Researcher: The target is a DUF4440 domain-containing protein from Alphaproteobacteria: MRAYQIVPIIVIALALPASAQQSDRSLRHQIESVVSSYAENFNKQNASGIAGLYTKDGVLVSPAGPEKSVEQYYQNAFKTGFNHQDIALEDVSSLGPDAAISMGEVRISGRSQNGSVLEANGRWTAVEVREGGAWKIRLLTAFPTGQAPTAVPSSGAPK

The starting design is a 92-residue minibinder: MDEVTREIIRVFRELAEKSADAYGLSEEEREEYLRDVAEIERLADEGDPRVGARIREFKDFMLSHFFFGPMDLAARLPDLLTRYEALEAAAA

How does it sit?

Modeller: The structures are predictions, and each effect on binding is a computed judgement of the modelled interface, never a measurement. The binder docks mainly through helices 3 and 4. Its F67 and F68 pack on a hydrophobic patch including target Y73, F82 and I108, while its M71 and A75 lie along the target helix around N76. Binder D60 and T82 hydrogen-bond to the target stretch around Q113. We compare each step with the template, the best design so far.

Researcher: Binder M71 packs against target Y73, N76 and A77. Is the M71Q variant predicted to bind more strongly?

Modeller: No, it appears to bind far more weakly, and no reliable pose emerges. Glutamine is about as long as methionine, but its amide needs hydrogen-bond partners, so this site probably calls for a nonpolar side chain.

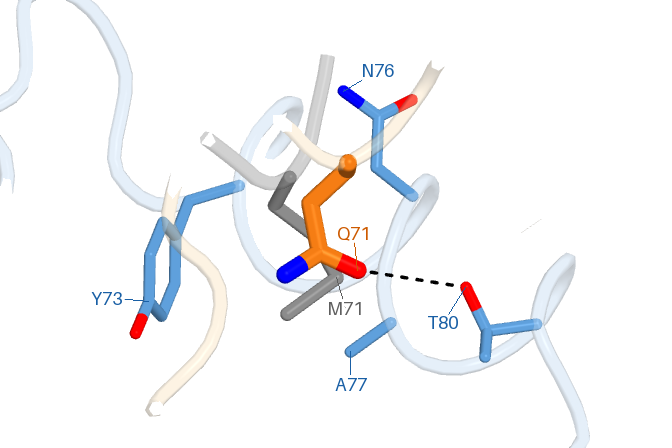
M71Q beside target Y73, N76, A77 and T80, with the old side chain gray, the new one orange and target residues blue. Only one of the repeated predictions is pictured each time, with dashes for its possible hydrogen bonds; a bond that most other predictions lack is treated as absent in the text.

Researcher: Binder A75 rests on target N76 and K79. Does A75K impair binding?

Modeller: Yes, predicted binding is severely impaired, and the binder has no dependable placement. Where two helices meet closely, there may be little room for anything larger or more polar than alanine.

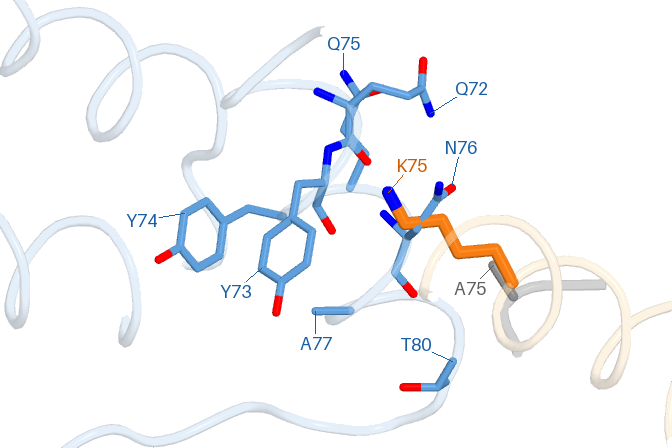
A75K overlaid on the template's pose, near target N76, A77 and T80.

Researcher: Binder G69, in a loop, grazes target S62, P63, A64, E67 and Y73. What would G69R do to engagement?

Modeller: Probably weaken it greatly, leaving the docking uncertain. Glycine permits tight turns and close approach, and a side chain here could compromise either.

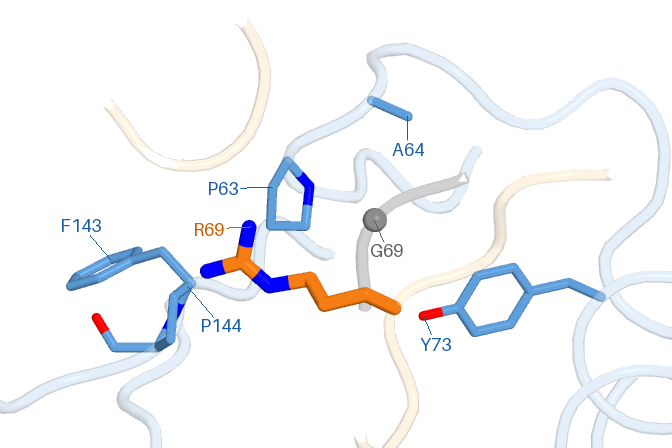
G69R overlaid on the template's pose, near target P63, A64 and Y73.

Researcher: Binder F66 has no lasting target contact, and L77 just brushes target Q113. Is the F66W, L77Q variant predicted to bind more strongly?

Modeller: No, it looks far weaker and lacks a credible pose. Extra bulk at 66 or polarity at 77 might disturb the binder's own packing, but this step cannot separate them.

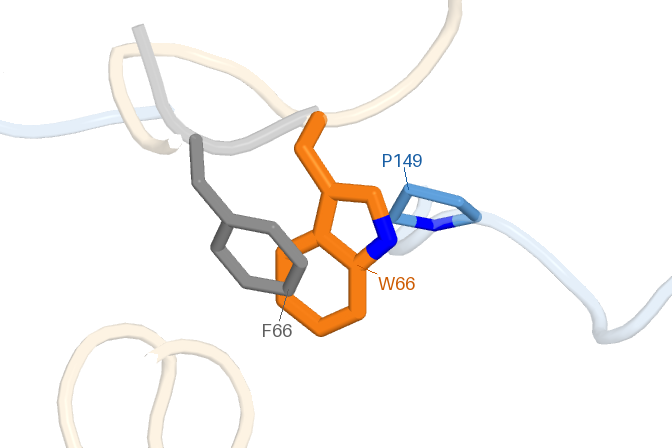
F66W with target P149.

Researcher: Does L77R alone, replacing that same leucine near target Q113, impair binding?

Modeller: Yes, heavily in the prediction, with no convincing docking. Losing so faint a contact hardly explains it. Both polar replacements are consistent with leucine supporting the binder's fold.

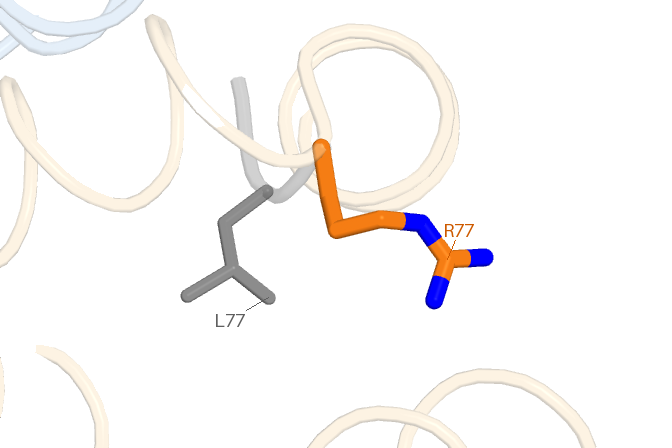
L77R overlaid on the template's pose, with no target residue close enough to draw.

Researcher: Binder D79 holds no steady contact with the target here. Predict the consequence of D79Y.

Modeller: Probably much weaker engagement, with the pose unresolved. The contacts don't explain this, though a short acidic side chain may suit the neighbourhood of target K79.

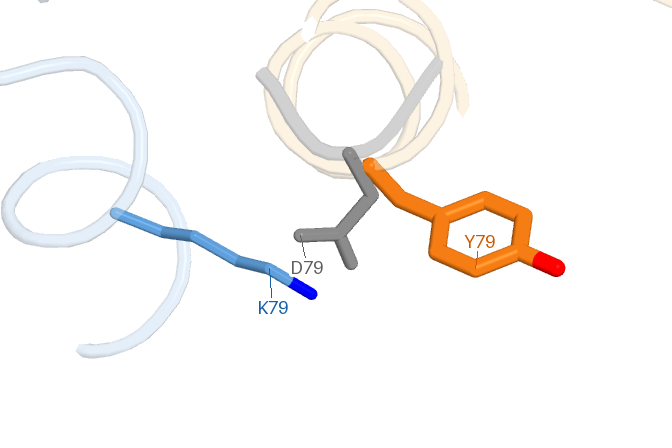
D79Y overlaid on the template's pose, near target K79.

Researcher: Binder D72 lightly touches target N76. Is D72H predicted to bind more strongly?

Modeller: No, it appears comparable, so the starting design remains the template. Histidine makes the same glancing contact, suggesting that the negative charge is dispensable.

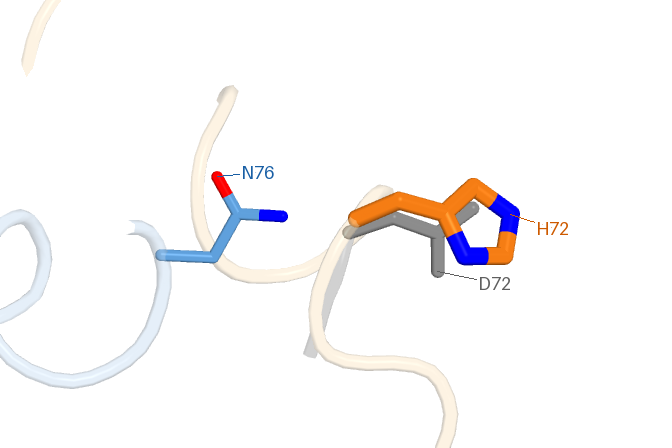
D72H beside target N76.

Researcher: Binder K59 skims target S112, Q113 and N114. Does K59Y impair binding?

Modeller: No, it improves predicted binding and becomes the template. Tyrosine only skims those residues too, but binder D60 now packs on target N114, and binder F68 on target F143 and P144. The benefit may be indirect, with the ring helping helix 3 settle.

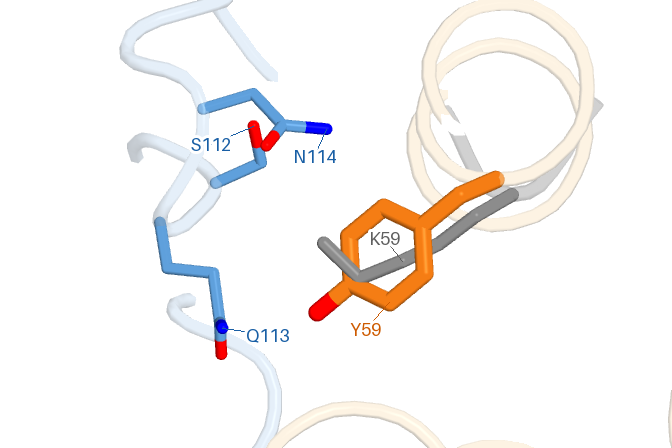
K59Y beside target S112, Q113 and N114.

Researcher: Binder P78 packs on target K79 and T80, and its backbone hydrogen-bonds to target Q113. Binder A92 has no regular contact. What do you expect from P78L with A92Q?

Modeller: Probably no change in engagement, so neither is kept. Leucine packs on all three target residues without the hydrogen bond, and Q92 stays uninvolved. Binder L63 gains target F82, while binder M71 loses target N76 and binder T82 loses its bond to Q113. These changes may cancel out.

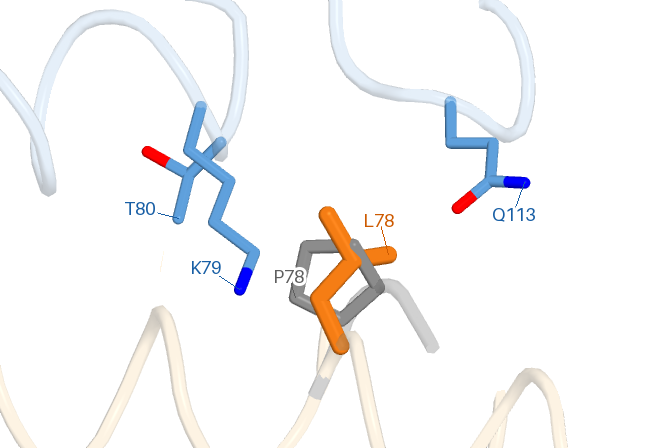
P78L beside target K79, T80 and Q113.

Researcher: Binder E29 has no stable target contact, and A74 grazes target T80. Is the E29Q, A74P variant predicted to bind more strongly?

Modeller: No, it appears much weaker, and its placement is unreliable. Proline lacks the backbone NH that helices use for hydrogen bonding and could distort helix 4, but neither mutation is isolated.

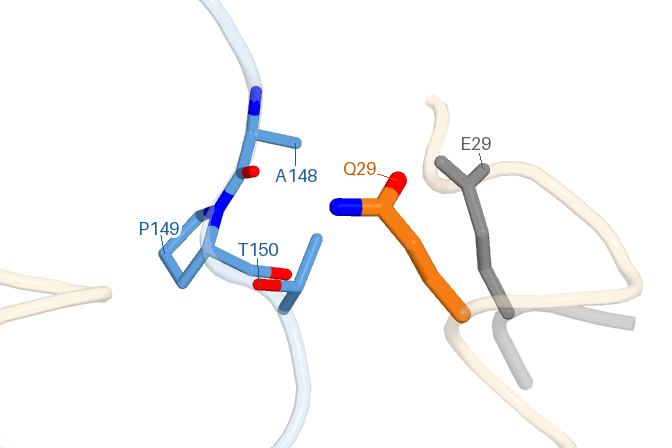
E29Q overlaid on the template's pose, near target A148, P149 and T150.

Researcher: Binder M62 makes no consistent target contact, and P78 still meets target K79, T80 and Q113. Does M62N with P78L impair binding?

Modeller: No, predicted binding improves, and both join K59Y in the template. N62 stays off the target, while L78 packs on target K79 and Q113. Binder F68 gains a backbone hydrogen bond to target S62, and binder T82 loses its bond to Q113. Since P78L brought no gain alongside A92Q, M62N may matter, but it is never tested alone.

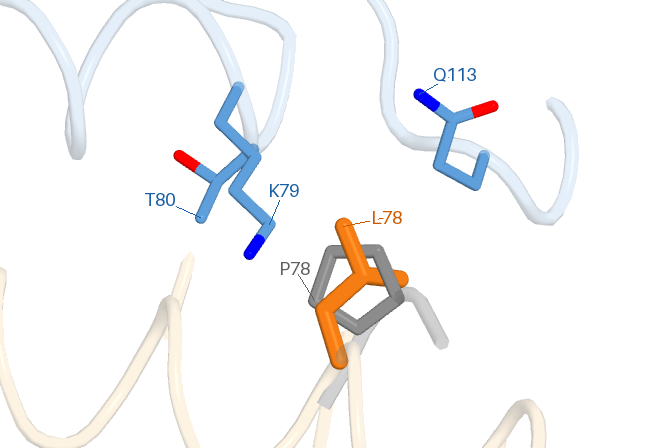
P78L with target K79, T80 and Q113.

Researcher: Binder F58 has no persistent target contact. Predict the consequence of F58D.

Modeller: Probably unchanged engagement, and the template stands. Aspartate packs on target V152, binder L25 and Y33 gain contacts with the target's tail, and binder S64 bonds to the backbone of target E119. Binder D60, F67 and F68 each give up a contact, so it looks like an even trade.

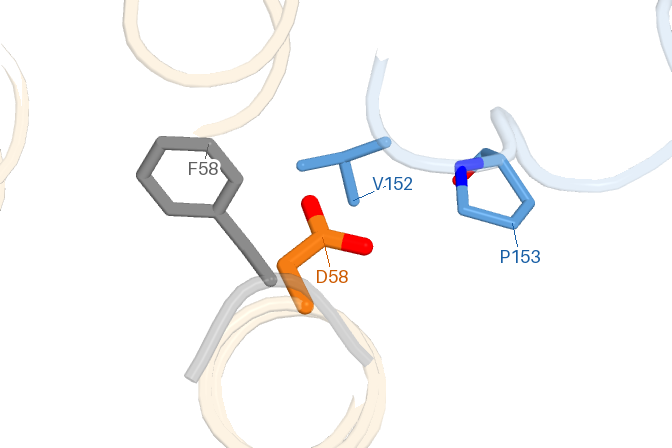
F58D beside target V152 and P153.

Researcher: Binder G69 still grazes the target's S62 loop and Y73, and A74 grazes target T80. Is G69Q with A74P predicted to bind more strongly?

Modeller: No, it appears weaker. Q69 makes a backbone hydrogen bond to target Y73 and P74 still brushes T80, but binder F68 loses its bond to target S62. Either mutation could strain the backbone, and both positions featured in earlier losses.

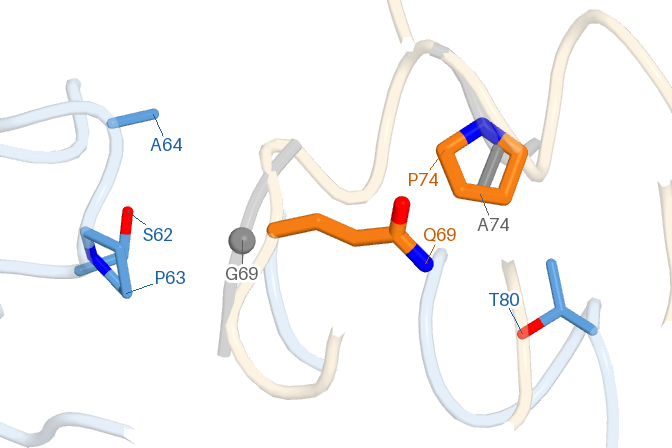
G69Q and A74P near target S62, P63, A64 and T80.

Researcher: Binder D72 just touches target N76, and L78 packs on target K79 and Q113. Does D72K with L78E impair binding?

Modeller: Yes, predicted binding drops sharply. K72 still grazes N76, but E78 keeps only Q113, despite a charge that might have attracted K79. Binder D60 loses its hold on target S112 and N114, though binder Y33 gains target P149. Lost nonpolar packing at 78 is a plausible cause, but D72K may contribute.

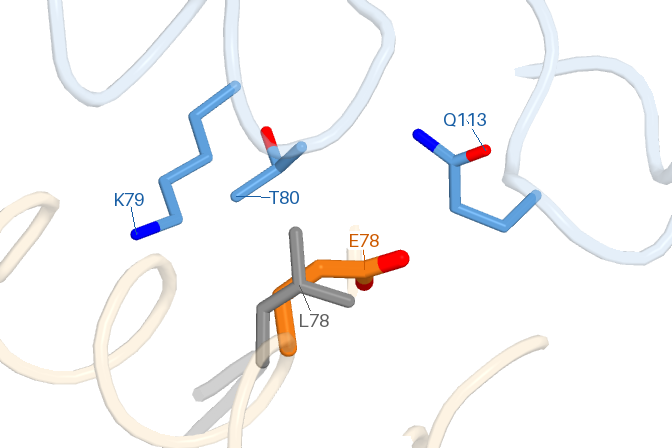
L78E beside target K79, T80 and Q113.

Researcher: Binder G52, in helix 3, has no steady contact with the target. What would G52V do?

Modeller: Probably strengthen engagement, so it enters the template. Valine makes no steady contact either, yet the pose shifts. New hydrogen bonds link binder R56 to target Q113, binder S64 to target E119's backbone, and binder F67's backbone to target Y73. Binder A22, R56 and D60 lose contacts with target P63, N114 and S112, respectively. Valine may stiffen the helix or alter its packing within the binder.

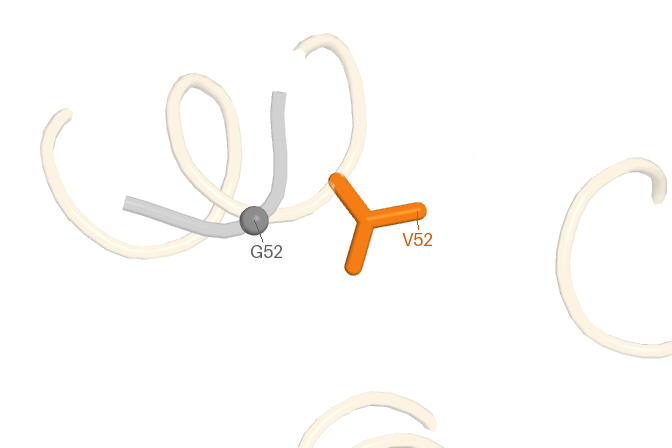
G52V with the old binder overlaid on the new pose and no target residue close enough to draw.

Researcher: Binder R30 lacks a lasting target contact. Is R30K predicted to bind more strongly?

Modeller: No, it appears comparable and is not kept. Lysine preserves the charge and likewise stays off the target, so little change makes sense.

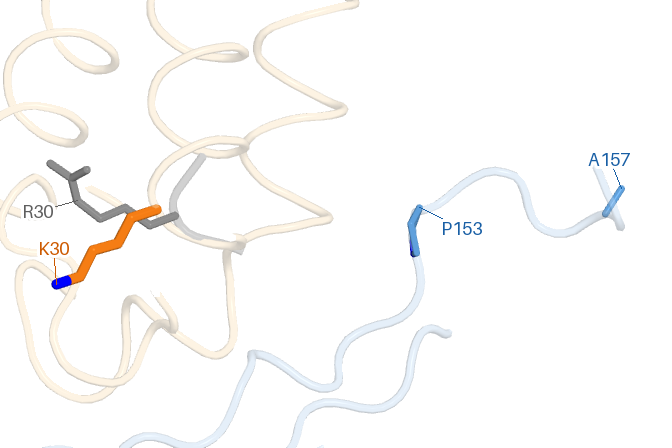
R30K with target P153 and A157.

Researcher: Binder A75 packs on target N76, and binder D79 now forms a salt bridge with target K79. Does A75D with D79E impair binding?

Modeller: Yes, predicted binding falls steeply, and no trustworthy pose remains. A charge at 75 may be unwelcome, as A75K suggests, although the longer glutamate could also upset the salt bridge.

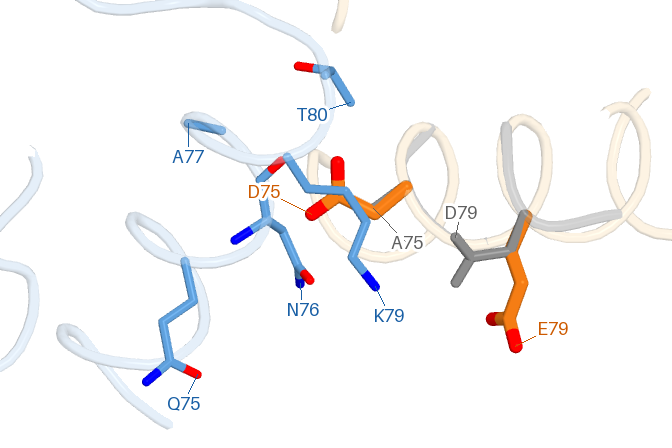
A75D and D79E overlaid on the template's pose, near target N76, K79 and T80.

Researcher: Binder Y23 packs on target P144. Predict the consequence of Y23Q.

Modeller: Probably no change in engagement, so the template stays. Glutamine only brushes P144, while binder F68 picks up target P63. The ring at 23 seems dispensable.

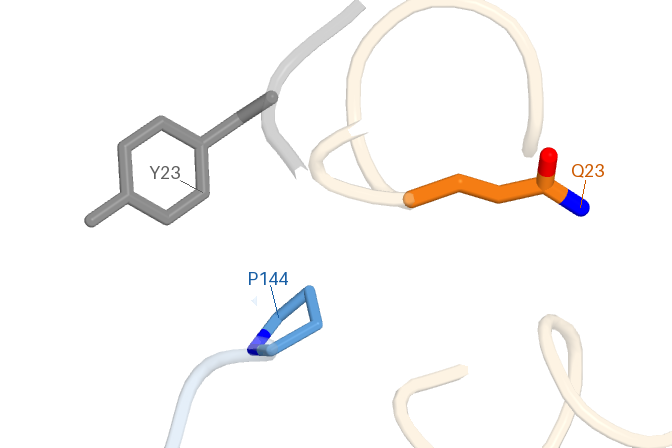
Y23Q beside target P144, with the old binder overlaid on the new pose.

Researcher: Which design comes out best overall?

Modeller: The one carrying G52V, K59Y, M62N and P78L, with a confidently modelled interface and far better predicted binding than the start: MDEVTREIIRVFRELAEKSADAYGLSEEEREEYLRDVAEIERLADEGDPRVVARIREFYDFNLSHFFFGPMDLAARLLDLLTRYEALEAAAA

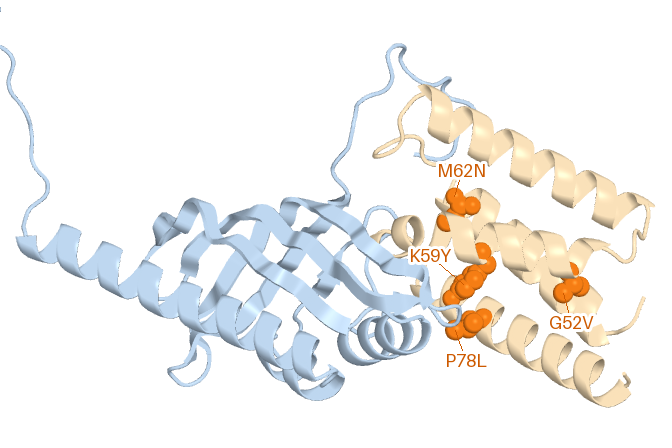
The final complex, with the target pale blue, the binder pale orange and the changed side chains as orange spheres.

Researcher: What does this target want from a binder?

Modeller: The predictions favor a hydrophobic centre. Binder F67 packs on target F42, A77, F82 and I108, and binder F68 on target I108, A120 to G122 and A142 to P144, though neither ring is tested by mutation. Nonpolar L63 and M71 cover target T80 and F82, with M71 also lying along the target's Y73 helix. Beside that helix, a small A75 and an uncharged L78 are favored.

Polar contacts line the rim: binder R56 and T82 bond to target Q113, D60 to target N114 and S64 to target E119's backbone, while binder D79 pairs with target K79. Positions with little direct contact matter too, with tyrosine favored at 59, valine at 52 and, less certainly, asparagine at 62.

The predictions argue against polar replacements at binder 71 and 77, charge at 75, a side chain at 69 and tyrosine at 79. Proline at 74 and glutamate at 78 are also suspect, although each appears only in paired mutations.